# Side-chain substitutions in a minibinder against Haloplanus dUTPase

The surface that the binder covers is made of strands and loops, with aspartates and glutamates spread around a small nonpolar patch of valine and proline. It belongs to the target, deoxyuridine 5'-triphosphate nucleotidohydrolase (dUTPase) from Haloplanus. The binder is a helical miniprotein of 77 residues that meets this surface mainly through helix 2, with helix 1 reaching one loop.

Target sequence: MFRAGSFVADHVTPVAPEQIQPNGVDLTVDAIFETRERGRIGRDGKRIGDRAALAPDADADAYVLPAGGYVAEYGETIRIPEGHVGFVYPRSSLMRNGCMLHTAVWDAGYEGRGEGLLVVHHDVEIEPGARIAQLVFAEAAHDGTYDGSYQGERIDG

Starting binder sequence: GDEDFEAIAAAQEAYKRLRKLVKAPPGESGLSPEERAAAAEELARFRRFRALVRRALRFLPGEEARRKIRELWRDYQ

Co-folded model of the target and the binder:
Amino acid sequence: MFRAGSFVADHVTPVAPEQIQPNGVDLTVDAIFETRERGRIGRDGKRIGDRAALAPDADADAYVLPAGGYVAEYGETIRIPEGHVGFVYPRSSLMRNGCMLHTAVWDAGYEGRGEGLLVVHHDVEIEPGARIAQLVFAEAAHDGTYDGSYQGERIDG
Amino acid sequence: GDEDFEAIAAAQEAYKRLRKLVKAPPGESGLSPEERAAAAEELARFRRFRALVRRALRFLPGEEARRKIRELWRDYQ
């Protein structure tokens, strides 16, 4: 069963009333990055390639994004409660402007300021703090809780 | 100084002037609504060029970046 937006909002900080939707919570963009170095995914470990933060274009008051792949950091700390799994989908305006947003499955017990893969098929401008995604929770059985590499990421700033 | 880089600098100054016209109150710029829309699109096109230049500078070493920037400038024109 997917939870109401008010339930999801209890697990997102900060949250403003306009972010609360019937079945989820809109997430804002806090930072955008491009990968600058090759990474490696091994059977027993990983090396995440280094990345460069983008600065908003001061004249546009927005990130100016030519077609390409980016990582978007959300502005909110998200906690996935026990008995639930979290998913993130793009807001329709992002999709209608030729963008995709992909986030890994968020396990019960995860807490952090998450990230998503932002794929831009056609040039777009995105203002810092714009709502780009929607977080939803589903009730789900799970074997244990999240104890992965990103627990607590960027919570302290 | 390379001629292409001098032309890029001049284009940045032209961008600033056009931006002022587009941001001016209606009737003060001398632009029709159609001209204002076209100018706004040209401003966006130049901002895309600047974003691509910044990408080249982030990922490419000196001379390779310069060659890429000249290529980007040729495509922009």
């Amino acid at each position: 069963m997917f939870r109401a937006g008010s339930f999801v909002a209890d697990h997102v900080t900060p949250v403003a009333p306009e972010q609360i939707q019937p079945n989820g919570v809109d997430l804002t963009v806090d930072a955008i990055f491009e990968t600058r170095e090759r990474g490696r995914i091994g059977r027993d470990g990983k090396r995440i390639g280094d990345r460069a933060a983008l600065a908003p274009d001061a004249d546009a008051d927005a990130y100016v994004l030519p077609a390409g792949g980016y990582v978007a950091e959300y502005g909110e700390t998200i906690r996935i409660p026990e008995g639930h799994v979290g998913f993130v989908y793009p807001r329709s305006s992002l999709m209608r402007n030729g963008c995709m947003l992909h986030t890994a499955v968020w396990d019960a017990g995860y807490e952090g300021r998450g990230e998503g893969l932002l794929v831009v098929h056609h040039d777009v401008e995105i203002e810092p703090g714009a709502r780009i995604a929607q977080l939803v929770f589903a009730e789900a059985a799970h074997d244990g809780t999240y104890d992965g590499s990103y627990q607590g990421e960027r919570i302290d700033g | 100084g390379d001629e292409d880089f001098e032309a890029i600098a001049a284009a940045q100054e032209a961008y600033k002037r056009l931006r002022k016209l587009v941001k001016a109150p209606p009737g003060e710029s001398g632009l029709s609504p159609e001209e204002r829309a076209a100018a706004a699109e040209e401003l966006a096109r130049f901002r895309r060029f600047r974003a691509l230049v910044r990408r080249a500078l982030r990922f490419l070493p000196g001379e390779e970046a310069r060659r890429k920037i000249r290529e980007l400038w040729r495509d922009y024109q």

All structures and outcomes here are computed predictions, and none has been tested by experiment. Each design makes one or more substitutions in the current lead, the best binder so far, and is compared with it.

## The acidic loop and the nonpolar patch

Design 1 makes p.Arg50Lys in helix 2 of the starting binder, where the arginine forms salt bridges with the target's Asp57 and Asp59. The substitution is expected to reduce affinity and is not kept. The variant has no reliable placement on the target. Lysine preserves the charge, so the likely loss is arginine's broad guanidinium group, which spans neighbouring carboxylates more easily than a single amine does.

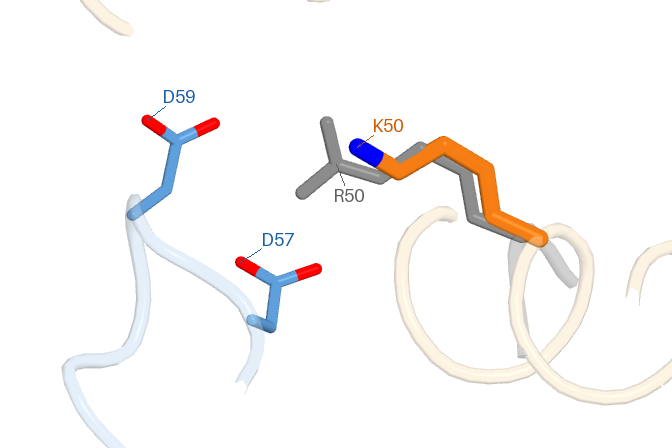
The p.Arg50Lys substitution, with the old side chain in gray, the new one in orange, and target Asp57 and Asp59 in blue. The close-ups each come from a single predicted structure, whose polar contacts are dashed; the description keeps to bonds found in a majority of the models.

Design 2 carries p.Arg47Tyr in helix 2. This arginine rests against target Ala60 and Val64 and pairs with target Glu125. The design scores below the current lead, and its binding mode is uncertain. Tyrosine offers nonpolar surface but no positive charge, which suggests that the salt bridge matters.

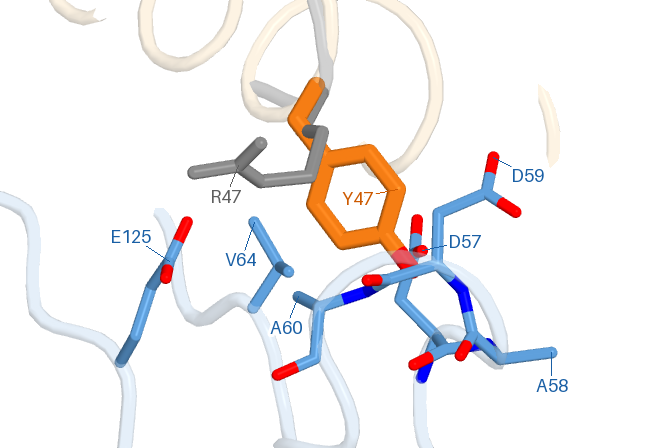
The p.Arg47Tyr variant laid onto the earlier design's pose, near target Ala60, Val64 and Glu125.

In design 3, p.Tyr15His replaces a helix 1 ring that lies against target Asp59. Predicted affinity is about the same, and the current lead stays. Histidine makes no lasting contact with the target, so the tyrosine's contact probably contributes little.

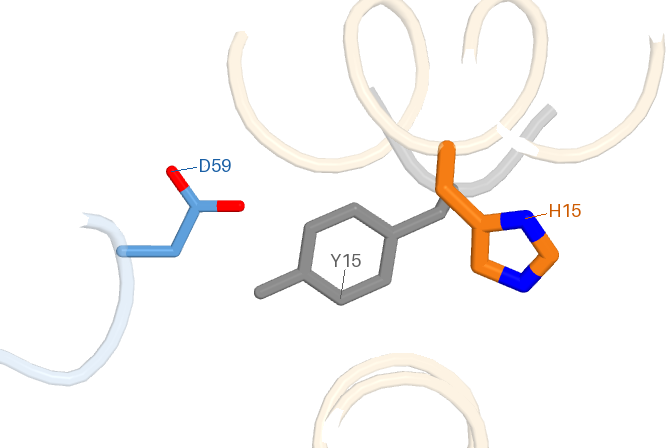
The p.Tyr15His substitution beside target Asp59.

Design 4 introduces p.Leu52Phe in helix 2, where leucine sits against target Pro66. Affinity is expected to fall, so leucine remains. No dependable bound arrangement emerges. Both side chains are hydrophobic, but a rigid aromatic ring may fit less well beside the proline.

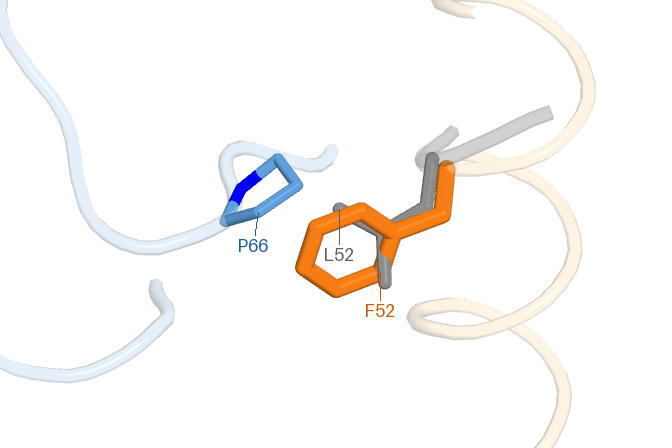
The p.Leu52Phe substitution beside target Pro66.

Design 5, p.Tyr15Gln, exchanges the ring next to target Asp59 for a flexible amide. It scores about level with the current lead and is not adopted. Like histidine, glutamine finds no steady partner on the target, which supports the inference that this contact is dispensable.

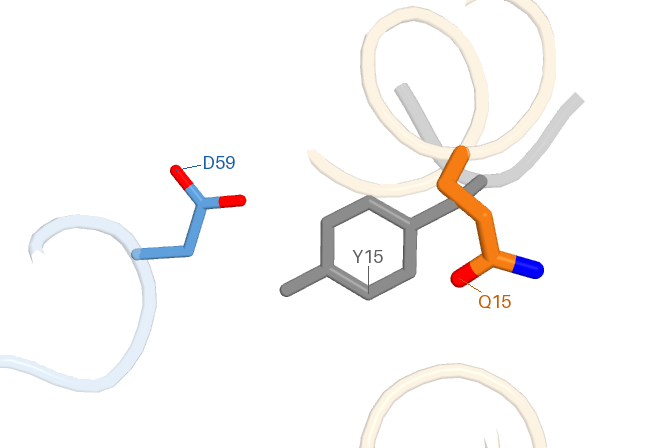
The p.Tyr15Gln substitution with target Asp59.

## Helix 2 along the target's strands

Design 6 makes p.Phe59Met in helix 2, where the phenyl ring covers target Glu34, Thr35 and Arg36. The substitution is expected to enhance affinity, and this design becomes the current lead. Methionine lies against Glu34 and Arg36 without the Thr35 contact. The gain evidently does not come from touching more residues, and a flexible chain may simply conform better to the stems of these charged side chains.

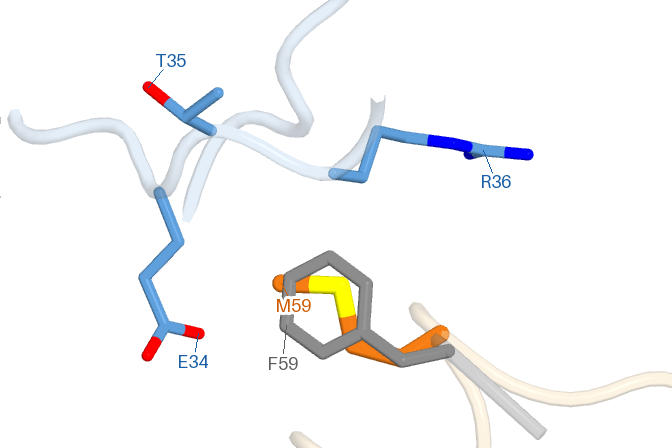
The p.Phe59Met substitution with target Glu34, Thr35 and Arg36.

Design 7 introduces p.Arg55Phe one helical turn away. The arginine leans on target Glu34, forms a salt bridge with it and hydrogen-bonds to target Tyr70. This design scores far below the current lead and cannot be placed with confidence. A phenyl ring can supply neither polar interaction, which probably explains the drop.

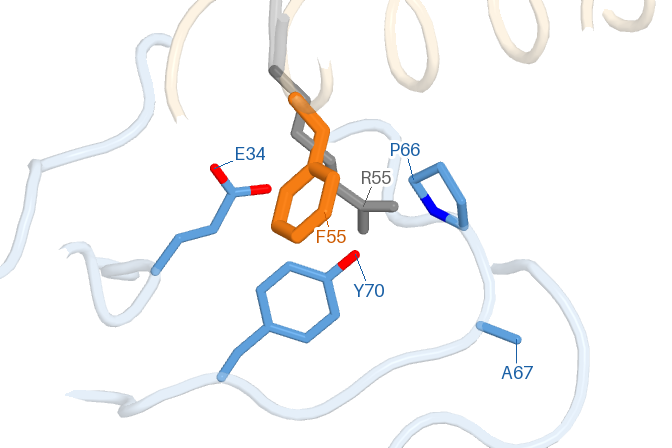
The p.Arg55Phe substitution among target Glu34, Pro66, Ala67 and Tyr70.

With p.Leu52Val, design 8 shortens the side chain that touches target Pro66. Expected affinity is essentially unchanged, and leucine is retained. Valine still reaches the proline, so a smaller aliphatic group appears sufficient.

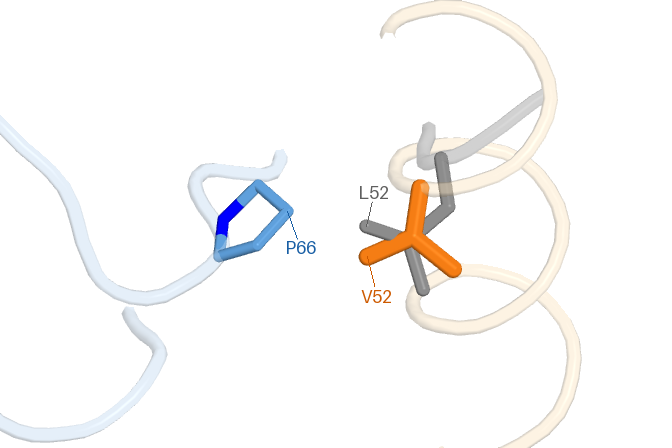
The p.Leu52Val substitution next to target Pro66.

Design 9, p.Leu52Ile, moves the branch point of the same side chain facing target Pro66. It scores on a par with the current lead, which stays in place. Isoleucine also keeps the proline contact, suggesting that the exact branching of an aliphatic residue matters little here.

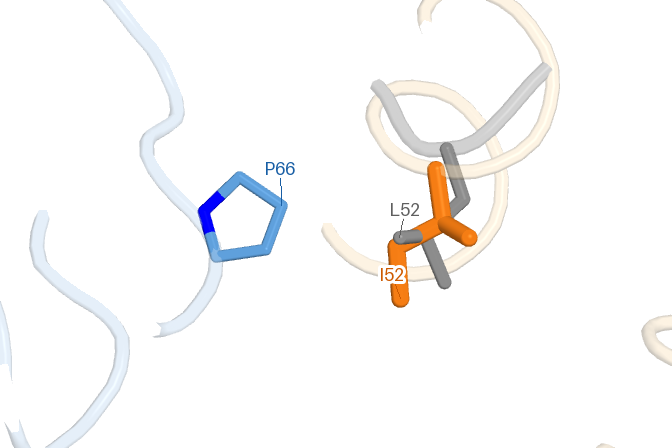
The p.Leu52Ile substitution next to target Pro66.

Design 10 applies p.Arg47Met to the arginine that lies across target Ala60 and Val64 and pairs with target Glu125. A large reduction in affinity is expected, and the design is set aside. Its position on the target is unresolved. Methionine resembles arginine's nonpolar stem but, like tyrosine, lacks the charge, which again points to the Glu125 salt bridge.

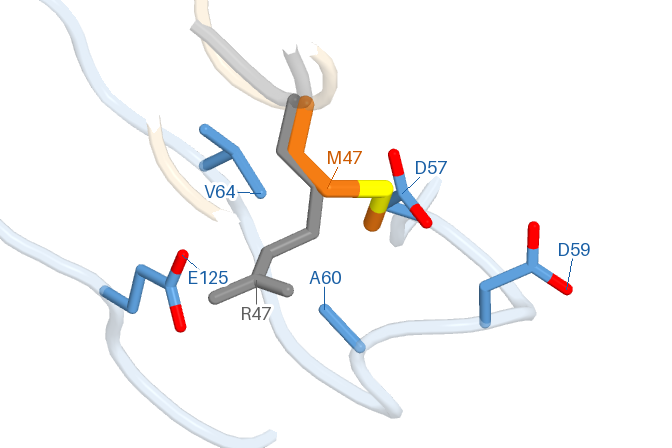
The p.Arg47Met variant superimposed on the earlier design's pose, near target Ala60, Val64 and Glu125.

## The rim and the centre of the interface

Design 11 makes p.Arg19Leu in helix 1. In the current lead, this arginine touches target Asp59 and hydrogen-bonds to its backbone. The design scores above the current lead and replaces it, so Leu19 joins Met59 in the binder. Leucine still touches Asp59 without the hydrogen bond, while binder Arg47 loses contact with target Val64. These contacts do not explain the gain, though a less flexible side chain might cost less to hold against the loop.

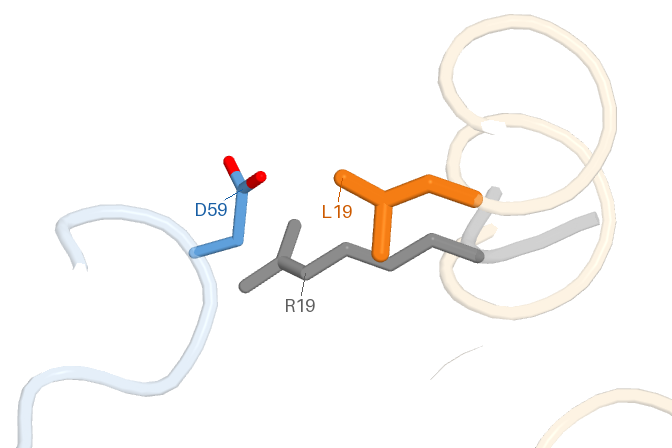
The p.Arg19Leu substitution beside target Asp59.

In design 12, p.Ala40Glu adds a negative charge at a helix 2 position with no stable target contact. Predicted affinity holds roughly steady, and alanine stays. The glutamate does not engage the target either, which probably explains the tolerance. A contact between binder Met59 and target Thr35, which comes and goes between designs, is lost here.

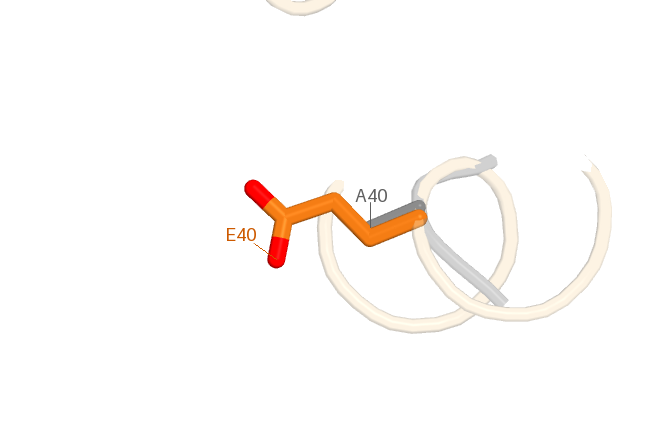
The p.Ala40Glu substitution, with no target residue close enough to draw.

Design 13 makes p.Arg55Phe in the binder that now carries Leu19. Here the arginine pairs with target Glu34 and hydrogen-bonds to target Tyr70 and the backbone of target Ala67. The substitution is expected to reduce affinity greatly and is discarded. Phenylalanine rests on Glu34 but makes none of those polar interactions. Elsewhere, binder Arg47 regains target Val64, binder Arg58 leaves target Leu54, and binder Met59 leaves target Glu34 and Thr35. Nonpolar contact apparently cannot replace the arginine's network, which may also help seat its neighbours.

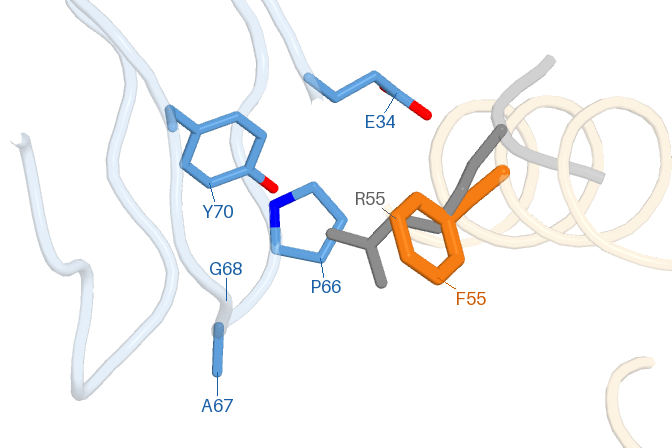
The p.Arg55Phe substitution with target Glu34, Pro66, Ala67, Gly68 and Tyr70.

Design 14 carries p.Leu52Tyr at the leucine that meets target Pro66. It scores below the current lead and is not kept. Tyrosine still touches the proline, but binder Arg47 loses target Asp57 and binder Met59 loses target Thr35. Together with the phenylalanine result, this suggests that aromatic bulk here disturbs how helix 2 sits, whereas valine and isoleucine fit.

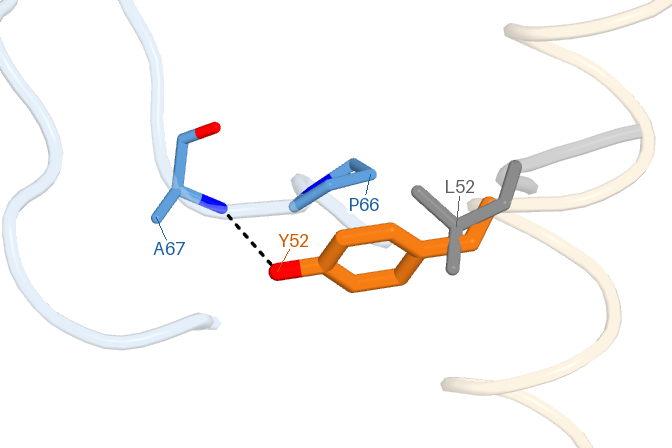
The p.Leu52Tyr substitution near target Pro66 and Ala67.

## The binder's outer positions and its contact face

Design 15 combines p.Gln12Glu in helix 1, p.Leu43Asn in helix 2 and p.Arg67Glu in helix 3. None of the original residues touches the target consistently. Together the substitutions are expected to enhance affinity, and all three pass into the current lead.

The new side chains also lack steady target contacts. Elsewhere, binder Lys23 gains a hydrogen bond to the backbone of target Asp59, and binder Arg47 recovers target Val64. Binder Arg58 parts from target Ala52 and Leu54, and binder Met59 from target Thr35. The effect seems indirect, perhaps a small shift in how the helices settle, and no single substitution can be credited. Simple charge attraction is an unlikely cause, since the binder becomes more negative while facing an acidic surface.

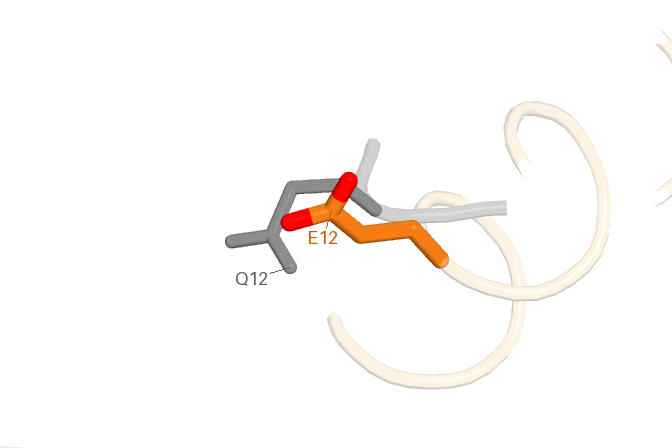
The p.Gln12Glu substitution, with no target residue near enough to show.

Design 16 introduces p.Ala51Arg in helix 2, where the methyl group nestles against target Val64 and Pro66. Expected affinity drops sharply, so alanine is retained. The variant has no well-defined binding mode. Although arginines suit the surrounding carboxylates, this position faces nonpolar residues at close range, and a long, charged side chain probably has no room.

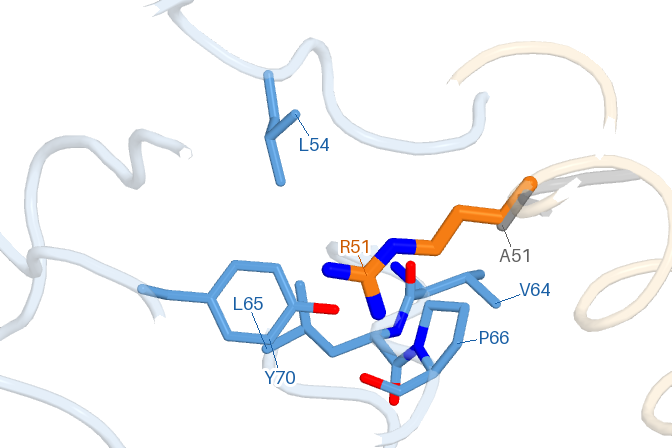
The p.Ala51Arg variant laid onto the earlier design's pose, with target Leu54, Val64, Leu65, Pro66 and Tyr70.

Design 17, p.Ala37Arg, changes a helix 2 alanine that has no persistent contact with the target. It scores about the same as the current lead and is not carried forward. The arginine finds no target partner either, suggesting that extra positive charge does little without a carboxylate in reach.

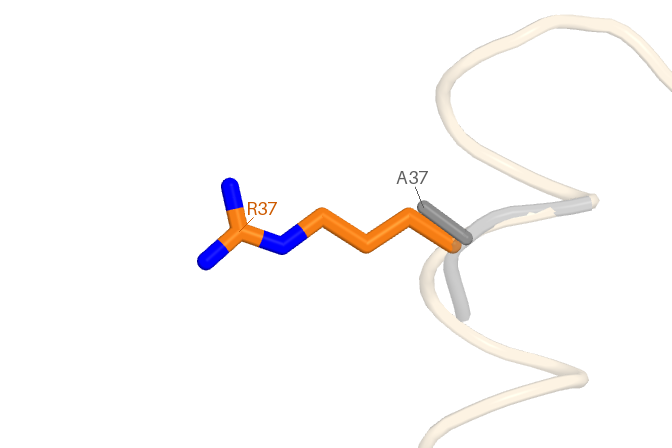
The p.Ala37Arg substitution, with no target residue within drawing distance.

Design 18 makes p.Arg55Thr. The arginine lies against target Glu34 and pairs with it, while hydrogen-bonding to target Tyr70 and the backbone of target Ala67. The design scores far below the current lead. Threonine hydrogen-bonds to Glu34, but the salt bridge and the other bonds are gone. As with phenylalanine, touching Glu34 seems insufficient without arginine's combination of charge, reach and hydrogen-bond donors.

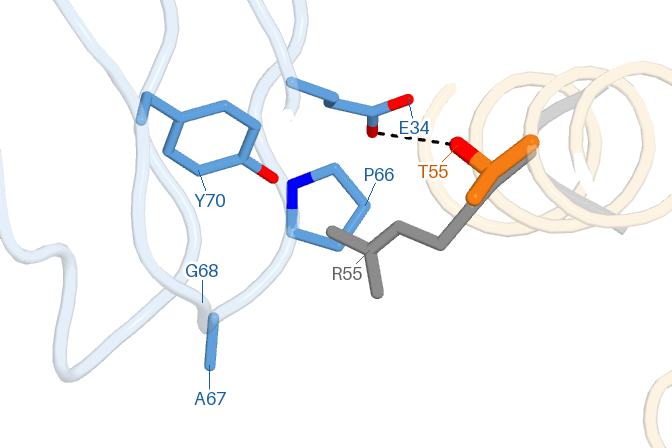
The p.Arg55Thr substitution among target Glu34, Pro66, Ala67, Gly68 and Tyr70.

## The interface as a whole

The best binder overall is design 15, which carries p.Gln12Glu, p.Arg19Leu, p.Leu43Asn, p.Phe59Met and p.Arg67Glu. It scores far above the starting binder, and its interface is predicted with confidence.

Final binder sequence: GDEDFEAIAAAEEAYKRLLKLVKAPPGESGLSPEERAAAAEENARFRRFRALVRRALRMLPGEEAREKIRELWRDYQ

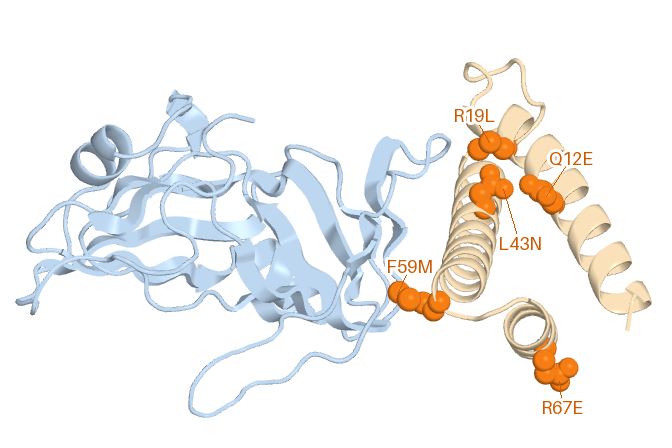
The final complex, with the target in pale blue, the binder in pale orange and the side chains that differ from the start as orange spheres.

The predictions favor a helix that presents arginines to the target's carboxylates. Binder Arg55 joins target Glu34, Ala67 and Tyr70, binder Arg47 pairs with target Glu125, and binder Arg50 spans target Asp57 and Asp59. Every replacement tried at these positions lowers predicted affinity, even lysine at position 50. Binder Arg48, Arg54 and Arg58 form further salt bridges with target Asp123, Asp57 and Glu34 respectively, though their importance is untested.

Over target Val64 and Pro66, the predictions favor compact nonpolar side chains: alanine at binder position 51, and leucine, valine or isoleucine at 52. At the binder's edges, they prefer methionine to phenylalanine at 59 and leucine to arginine at 19, while position 15 tolerates histidine or glutamine. Binder Glu12, Asn43 and Glu67 are supported only as a group. The changes to avoid are replacing the arginine at 47, 50 or 55, putting a long charged residue at 51, and placing an aromatic ring at 52.